The site on this UspA domain-containing protein from the Terrabacteria group poses a problem of mixed chemistry. Two helices display aliphatic and aromatic side chains among glutamines and charged residues, beside a proline-rich loop, and a binder has to reconcile the nonpolar and polar parts. The structures here are models, so every effect on binding is a prediction rather than a measurement.

The target sequence is: MHVLVATDGTLDIDEAAKFAMALAGADGETTVATIVRIPRRLVQELRTQYGEQAGVTVDSDAEYVNSPSVDTTPPMGWPGDDKVIEQYLGNKRVEIARPVAEAIRALGGTVESIVREGEDVASDIISLCTEIDADVVVIGSHGHGAFQGLLGSTGAKLVRRSVVPVLVVR

The starting minibinder, 77 residues long, is: SEEEDYQSFLRAFLKLLEKKSKETFRKYKSKLSPEQIEQIKQVFKEMEELSKRPLSEESKKKIFSLMRRFIKIMASN

The predicted pose of the binder on its target:
């Protein structure tokens, strides 16, 4: 089977890995995914502040007071919104998805970790299931408080809309 | 949480700034004095130390301070 494990960082790693291995089987595979919202306002604010700070500090000589970055100075221009976003997504994959993937790999599973940008986590998980042809989805219940019968809004939406079985790890 | 997301965002920016600064340093190292090289190594050490701590709005000020120090040292050639 192909198992999709979706995590926001609150998942019980050891339990999720155990069930993912049992569901995938000897010849199966697992994809561990996290869905991340991009804080685009923060990216824009950072770009503006960077331009103000870099412009002031490159002028150690009056001839560059009002100049943009030029060939005669070290290139420290804004790296690009896409580069900041790419780094943020990469850090989230390493922080949130990779620990679960490593736990599955330690049990002998075939696994990869991924990150996806998304605003509607349940819909994004469903779309990912179709994209990777997943047979089952494994999710957490919703942080440490969810045991008291409170399934998070993402989990509730997923249980209602998924076309494949959903396993909730408590 | 929004605070954890903000911290993660600042951490991504700090890492990207560190990568870019090290690439620039490597490219221009032959044009730097031994004193300038030592000053830049101190900037890199402070970036590494900052990356090991929780990050906040106060940390953003330090990140930009480190960026300004790096640029000033590199531009003084």
């Amino acid at each position: 089977m192909h198992v999709l494990v979706a995590t926001d960082g609150t998942l019980d790693i050891d339990e999720a890995a155990k069930f993912a291995m049992a569901l995938a089987g000897a010849d199966g595979e697992t994809t561990v995914a996290t869905i991340v919202r991009i804080p685009r306002r923060l990216v824009q604010e950072l770009r503006t502040q960077y331009g103000e700070q870099a412009g002031v500090t490159v002028d150690s000589d009056a001839e560059y007071v009002n100049s943009p970055s030029v060939d005669t100075t070290p290139p420290m221009g804004w790296p690009g919104d896409d580069k900041v976003i790419e780094q943020y997504l990469g850090n989230k994959r390493v922080e949130i998805a990779r620990p679960v993937a490593e736990a599955i790999r330690a049990l002998g599973g075939t696994v990869e970790s991924i990150v996806r940008e998304g605003e509607d986590v349940a819909s994004d998980i469903i779309s990912l299931c179709t994209e990777i042809d997943a047979d089952v989805v494994v999710i957490g219940s919703h942080g440490h408080g969810a045991f008291q019968g409170l399934l998070g809004s993402t989990g509730a939406k997923l249980v209602r809309r998924s076309v494949v079985p959903v396993l909730v790890v408590r | 949480s929004e605070e954890e997301d903000y911290q993660s965002f600042l951490r991504a920016f700090l890492k990207l700034l560190e990568k870019k600064s090290k690439e620039t340093f490597r490219k221009y190292k032959s044009k730097l004095s031994p004193e300038q090289i030592e000053q830049i190594k101190q900037v890199f050490k402070e970036m590494e130390e900052l990356s090991k701590r929780p990050l906040s709005e106060e940390s953003k000020k330090k990140i930009f301070s480190l960026m300004r120090r790096f640029i000033k040292i590199m531009a003084s050639n």

Binder helix 1 lays Phe9, Ala12, Phe13 and Leu16 across the target helices, while helix 3 runs from target Gln49 and Tyr50 toward the loop around Met76. This design is the first reference, and every swap is made in the binder.

Trial 1, Phe64Lys with Ile71Asp, scores below the reference. On helix 3, Phe64 covers target Leu46, Gln49, Tyr50 and Gln53, whereas lysine reaches only Tyr50. Asp71 hydrogen-bonds to the backbone of target Met76 but gives up Thr57 and Val58, and the binder shifts. Two charges probably substitute poorly for the lost nonpolar surface.

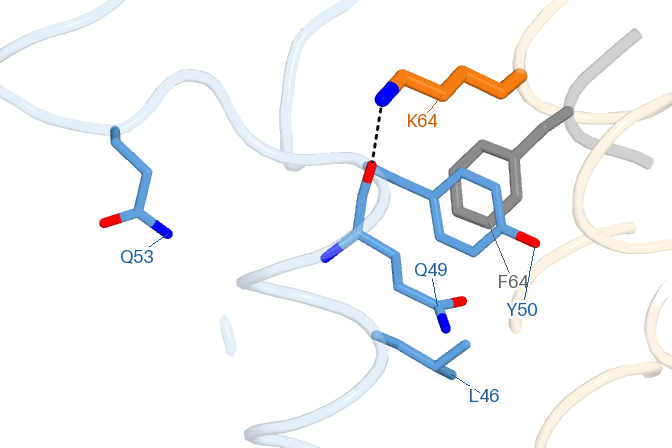
Phe64Lys is shown with the old side chain gray, the new one orange, and target Leu46, Gln49, Tyr50 and Gln53 blue. Dashes in these pictures mark polar contacts in a single prediction; the discussion ignores those that don't recur across predictions.

Trial 2 combines Asp5Leu, Phe9Trp and Phe13Ile on helix 1 and scores about level with the reference. Leu5 trades a salt bridge to target Lys92 for contact with Leu42. In a shifted pose, Trp9 adds target Ile38 and Ile85 but leaves Leu46, while Ile13 exchanges target Tyr50 for Trp78. Gains and losses seem to cancel, and the swaps are not kept.

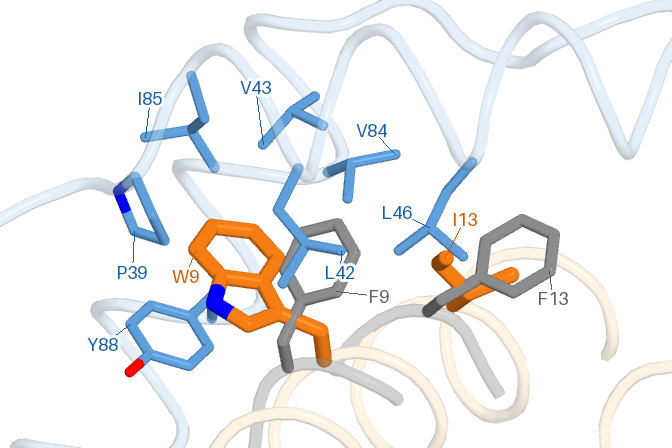
Phe9Trp and Phe13Ile appear with target Pro39, Leu42, Val43, Leu46, Val84, Ile85 and Tyr88.

With Phe64Val and Phe70Ile, trial 3 is predicted to bind worse. Valine keeps target Tyr50 and Gln53 but loses Leu46 and Gln49, and Ile70 only grazes target Met76, where the phenyl ring rested. Both replacements are still hydrophobic, which suggests a problem of reach or shape.

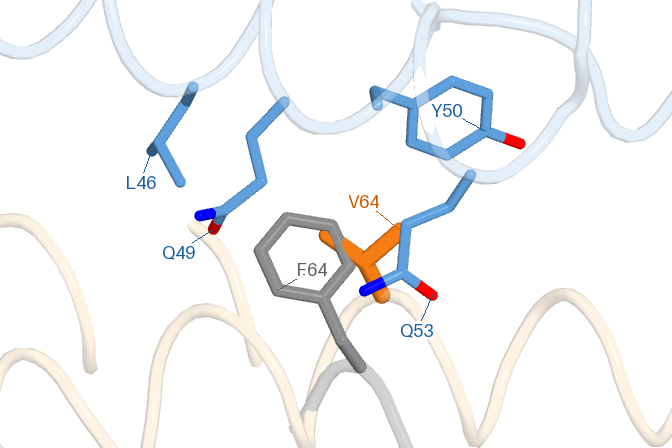
Phe64Val is drawn beside target Leu46, Gln49, Tyr50 and Gln53.

Leu16His and Arg68Phe make trial 4 far inferior by the score. In the reference, Leu16 sits against target Pro79, Lys83 and Val84, and Arg68 hydrogen-bonds to target Gln53. The variant cannot be placed reliably, so there are no new contacts to interpret. A polar ring in the leucine's place could be responsible, as could removing the arginine.

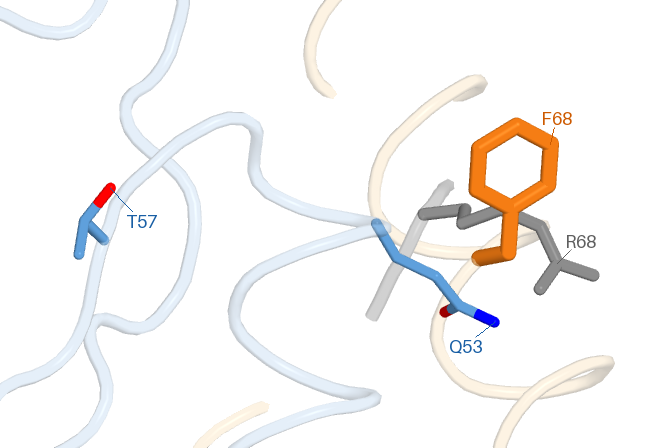
Arg68Phe is shown with target Gln53 and Thr57.

Trial 5 pairs Asp5Tyr with Phe9Trp and scores far below the reference. Tyr5 abandons the salt bridge to target Lys92, lying instead on Arg37 and Pro39 and bonding to the Arg37 backbone. Trp9 keeps all the phenylalanine's partners and adds target Ile85. These contacts do not explain so large a drop. Since trial 2 carries the same tryptophan without a net penalty, its effect may depend on the neighboring side chains.

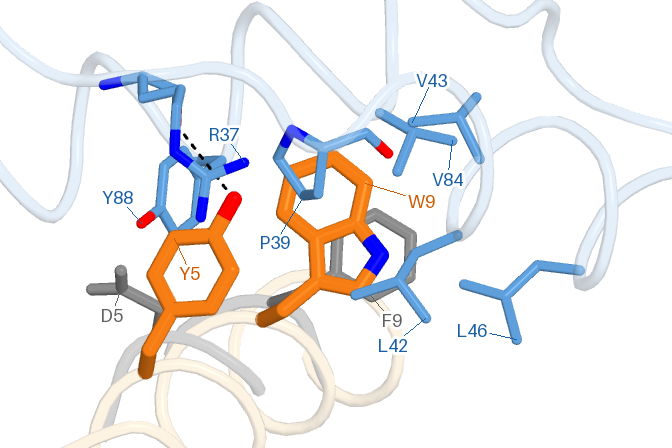
Phe9Trp and Asp5Tyr are drawn among target Arg37, Pro39, Leu42, Val43, Leu46, Val84 and Tyr88.

In trial 6, the set Leu16Ile, Phe64Leu and Met67Arg is computed to be unfavorable. Ile16 exchanges target Lys83 for Gln87, and Leu64 retains only target Gln49. Arg67 adds hydrogen bonds to target Tyr50, Gln53 and the Met76 backbone, but binder Ser8, Lys19 and Arg68 lose theirs. The new polar bonds apparently fail to repay the losses elsewhere.

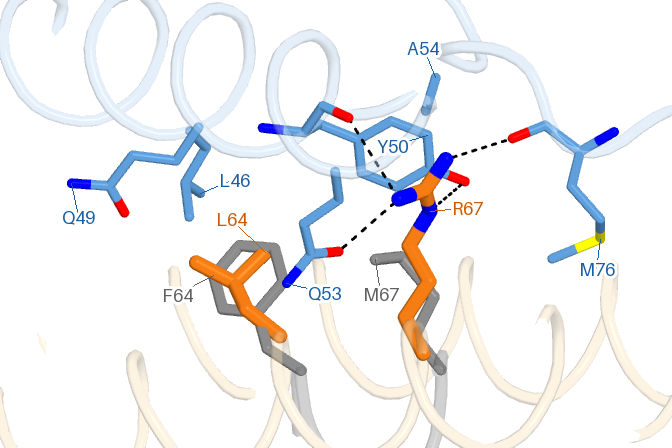
Met67Arg and Phe64Leu appear with target Leu46, Gln49, Tyr50, Gln53, Ala54 and Met76.

Trial 7 puts Ala75Pro and Ser76His at the end of helix 3, and predicted binding is essentially unchanged. Ala75 only brushes target Pro74, and proline finds no lasting partner. His76 skims target Thr72 and Thr73, where serine had no stable contact. This tip seems to contribute little, and the reference stands.

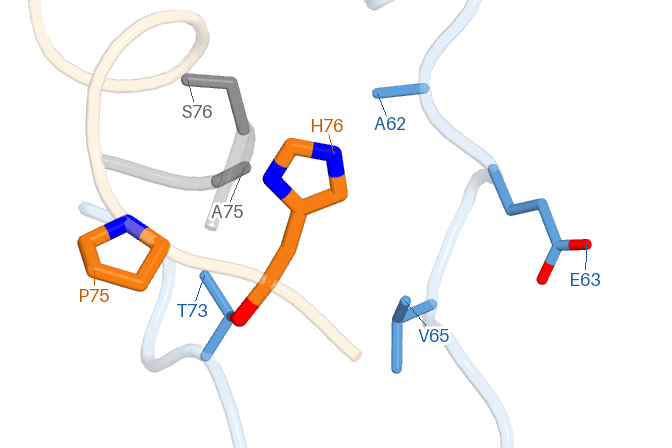
Ser76His and Ala75Pro are shown near target Ala62, Glu63, Val65 and Thr73, with the old binder superposed on the new pose.

Trial 8, Phe13His with Ile71Phe, is inferior by the score. His13 keeps target Leu46 and Tyr50 and gains a hydrogen bond to the tyrosine. Phe71 holds target Met76 but loses Thr57 and Val58. The cost could come from stripping water off the histidine or from fitting a flat ring where a branched chain sat.

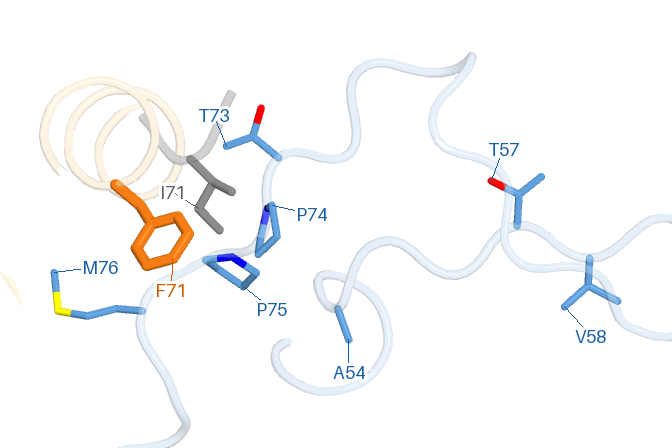
Ile71Phe is drawn with target Ala54, Thr57, Val58 and the loop from Thr73 to Met76.

Trial 9, Asp5Glu with Phe64Leu, scores above the reference. The longer acid forms its salt bridge with target Arg37 instead of Lys92. Leu64 keeps target Gln49, Tyr50 and Gln53 and releases Leu46, which binder Lys60 now touches, while binder Leu17 picks up Tyr50. Leu64 covers more here than in trial 6, so its fit seems to depend on context. Neither swap can be credited alone, and both pass into the new reference.

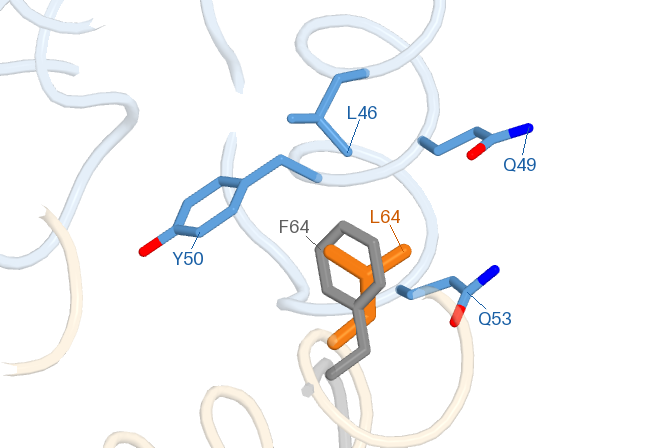
Phe64Leu appears beside target Leu46, Gln49, Tyr50 and Gln53.

With Glu5Lys and Phe70Tyr, trial 10 is predicted to bind far worse. Lysine puts a positive charge where glutamate paired with target Arg37, and tyrosine adds a hydroxyl to the ring that lay on target Met76. Charge repulsion is a plausible cause, but the model offers no dependable arrangement of this complex in which to check it.

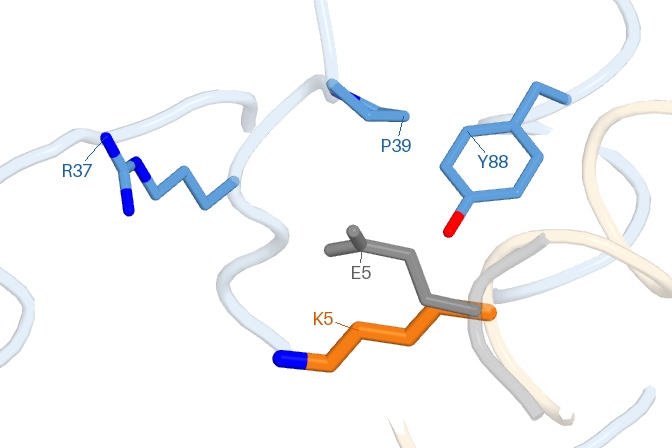
Glu5Lys is shown with target Arg37, Pro39 and Tyr88.

The pair in trial 11, Arg11Met and Ala12Pro, is computed to be strongly unfavorable. Arg11 hardly reaches target Asn91, and methionine makes no persistent contact. Pro12 keeps the alanine's partners, target Gln87 and Tyr88, and adds Asn91, but binder Lys15 and Lys19 both leave Gln87. Proline lacks the amide hydrogen that a helix needs, so it may distort this part of helix 1.

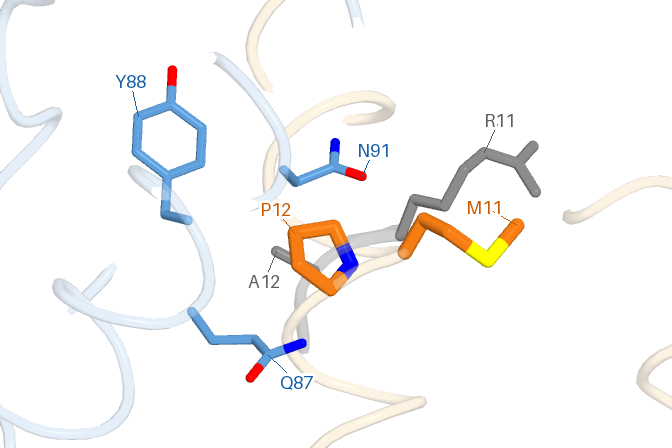
Ala12Pro and Arg11Met are drawn against target Gln87, Tyr88 and Asn91.

Trial 12 brings Tyr6Ile, Phe13Tyr and Tyr28Ile and scores far below the reference. The isoleucines largely give up what the tyrosines touched, target Leu42 at position 6 and target Pro74 at position 28. Tyr13 keeps target Leu46 and Trp78 and adds Val84, but carries a hydroxyl into nonpolar surroundings. Either that or the thinner packing at both ends of helix 1 could account for the fall.

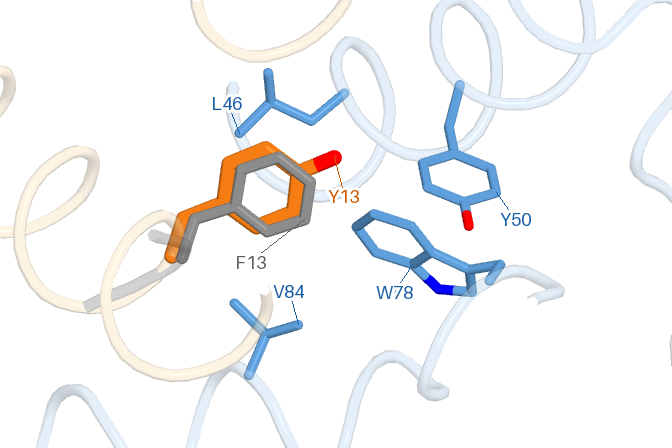
Phe13Tyr appears among target Leu46, Tyr50, Trp78 and Val84.

Phe9Tyr, Thr24Pro and Lys60Arg leave trial 13 greatly inferior by the score. Tyr9 loses target Leu42, Leu46 and Val84, much of the hydrophobic patch that phenylalanine occupies. Pro24 drops the threonine's contacts with target Pro74 and Met76, and Arg60 loses target Leu46 and the hydrogen bond to Gln49. Every swap removes contacts, so the blame may be shared.

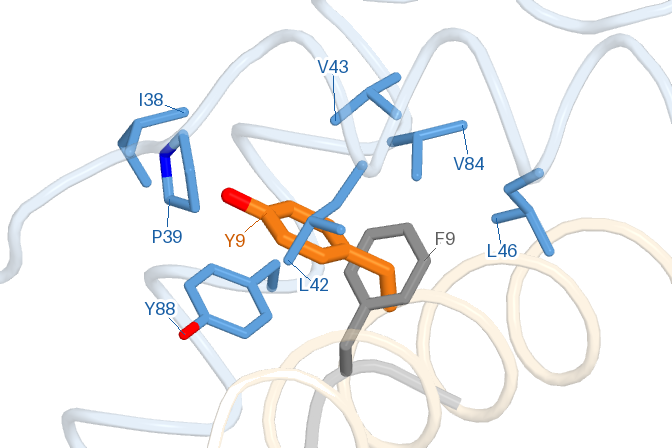
Phe9Tyr is shown among target Ile38, Pro39, Leu42, Val43, Leu46, Val84 and Tyr88.

Trial 14, with Leu16Phe, Ser21Asp and Met67Ala, is predicted to bind much worse. Phe16 keeps target Pro79 and Gln87 but loses Lys83 and Val84. Asp21 gives up a faint touch on target Met76, and Ala67 no longer reaches target Tyr50. The binder moves, taking its Ala12, Lys15 and Lys19 off target Gln87, perhaps because the ring is too bulky for the leucine's place.

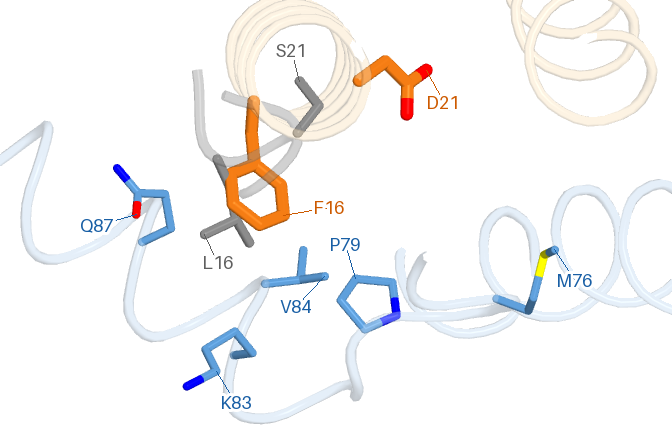
Leu16Phe and Ser21Asp are drawn with target Met76, Pro79, Lys83, Val84 and Gln87.

In trial 15, Ala12Val, Phe70Ile and Ile71Asp together are computed to be unfavorable. Val12 adds target Asn91, while binder Lys15 and Lys19 lose target Gln87. Both helix 3 positions stop packing against target Met76, although Asp71 bonds to its backbone and to target Tyr50. As trials 1 and 3 also suggest, this loop seems to prefer the original hydrophobic pair.

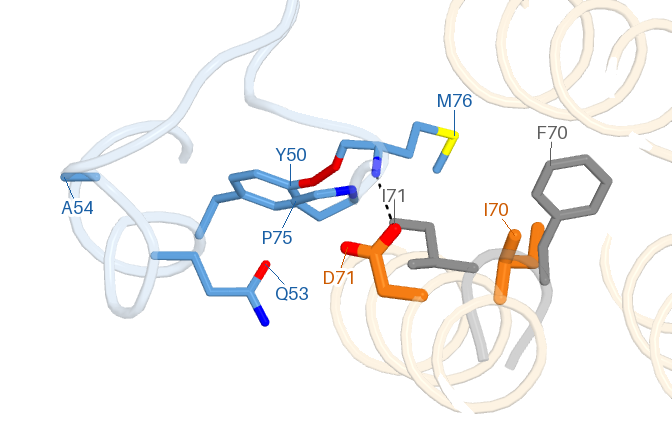
Ile71Asp and Phe70Ile appear with target Tyr50, Gln53, Ala54, Pro75 and Met76.

Trial 16 combines Lys20Arg, Glu57Tyr and Lys60Ile and is superior by the score. Where Lys20 leaned on target Met76, arginine hydrogen-bonds to the backbone of Pro75 and Gly77 and rests on Pro79; its guanidinium group is well shaped to bridge loop carbonyls. Glu57 had no regular partner, whereas tyrosine lies against target Glu45 and bonds to it. Ile60 lets go of target Gln49 but keeps Leu46, a natural match for an aliphatic chain. Their separate shares are unknown, and all three enter the reference.

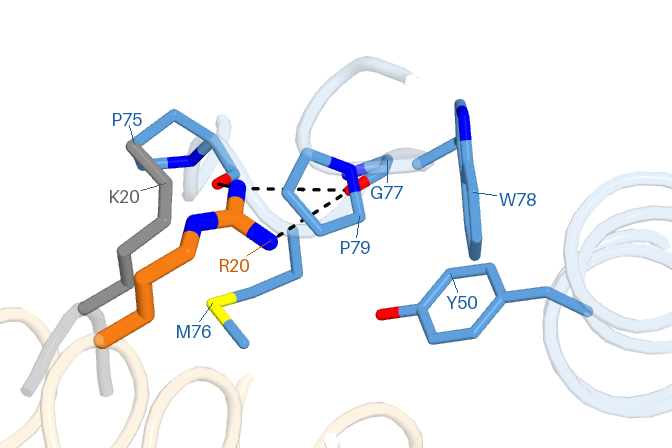
Lys20Arg is shown with target Tyr50 and the loop from Pro75 to Pro79.

Trial 17, Ile60Phe with Leu64Asp, scores far below that reference. Asp64 leaves target Gln49, Tyr50 and Gln53, and Phe60 spreads from target Leu46 onto that surface. The pose changes, and binder Phe9 loses Leu46. A short carboxylate probably suits this patch poorly, and the phenyl ring does not appear to compensate.

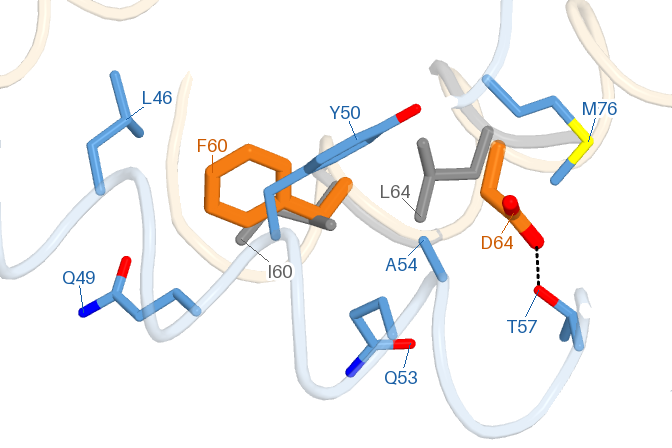
Ile60Phe and Leu64Asp are drawn with target Leu46, Gln49, Tyr50, Gln53, Ala54, Thr57 and Met76, with the old binder superposed on the new pose.

The best design is therefore that of trial 16, which carries Asp5Glu, Lys20Arg, Glu57Tyr, Lys60Ile and Phe64Leu. It scores far above the start, and its interface is modeled with confidence.

Its sequence is: SEEEEYQSFLRAFLKLLEKRSKETFRKYKSKLSPEQIEQIKQVFKEMEELSKRPLSYESIKKILSLMRRFIKIMASN

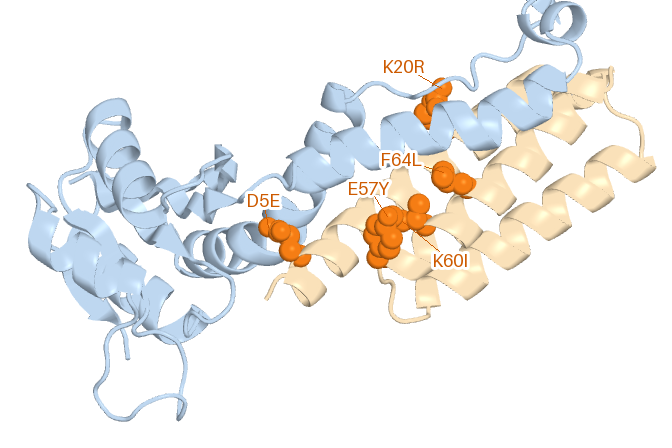
The whole final complex has the target in pale blue and the binder in pale orange, with side chains that differ from the start as orange spheres.

For this target, the predictions favor a hydrophobic center on an unbroken helix 1. Binder Phe9 fills the patch between target Leu42, Leu46, Val84 and Tyr88, Phe13 meets target Trp78, a small Ala12 faces target Gln87, and Leu16 lies on target Pro79. On helix 3 they favor aliphatic side chains at 60 and 64 against target Leu46 and Tyr50, backed by binder Met67, with Phe70 and Ile71 on target Met76. Polar groups fare best around this center: an acid at binder position 5 for target Arg37, arginine at 20 for the loop backbone, and tyrosine at 57 for target Glu45.

Because the swaps come in groups, each preference is an inference. With that caution, the predictions argue against prolines within helix 1, a positive charge at binder position 5, charges at 64 or 71, histidine or tyrosine in the hydrophobic center, and hydrogen bonds gained at the expense of nonpolar packing there.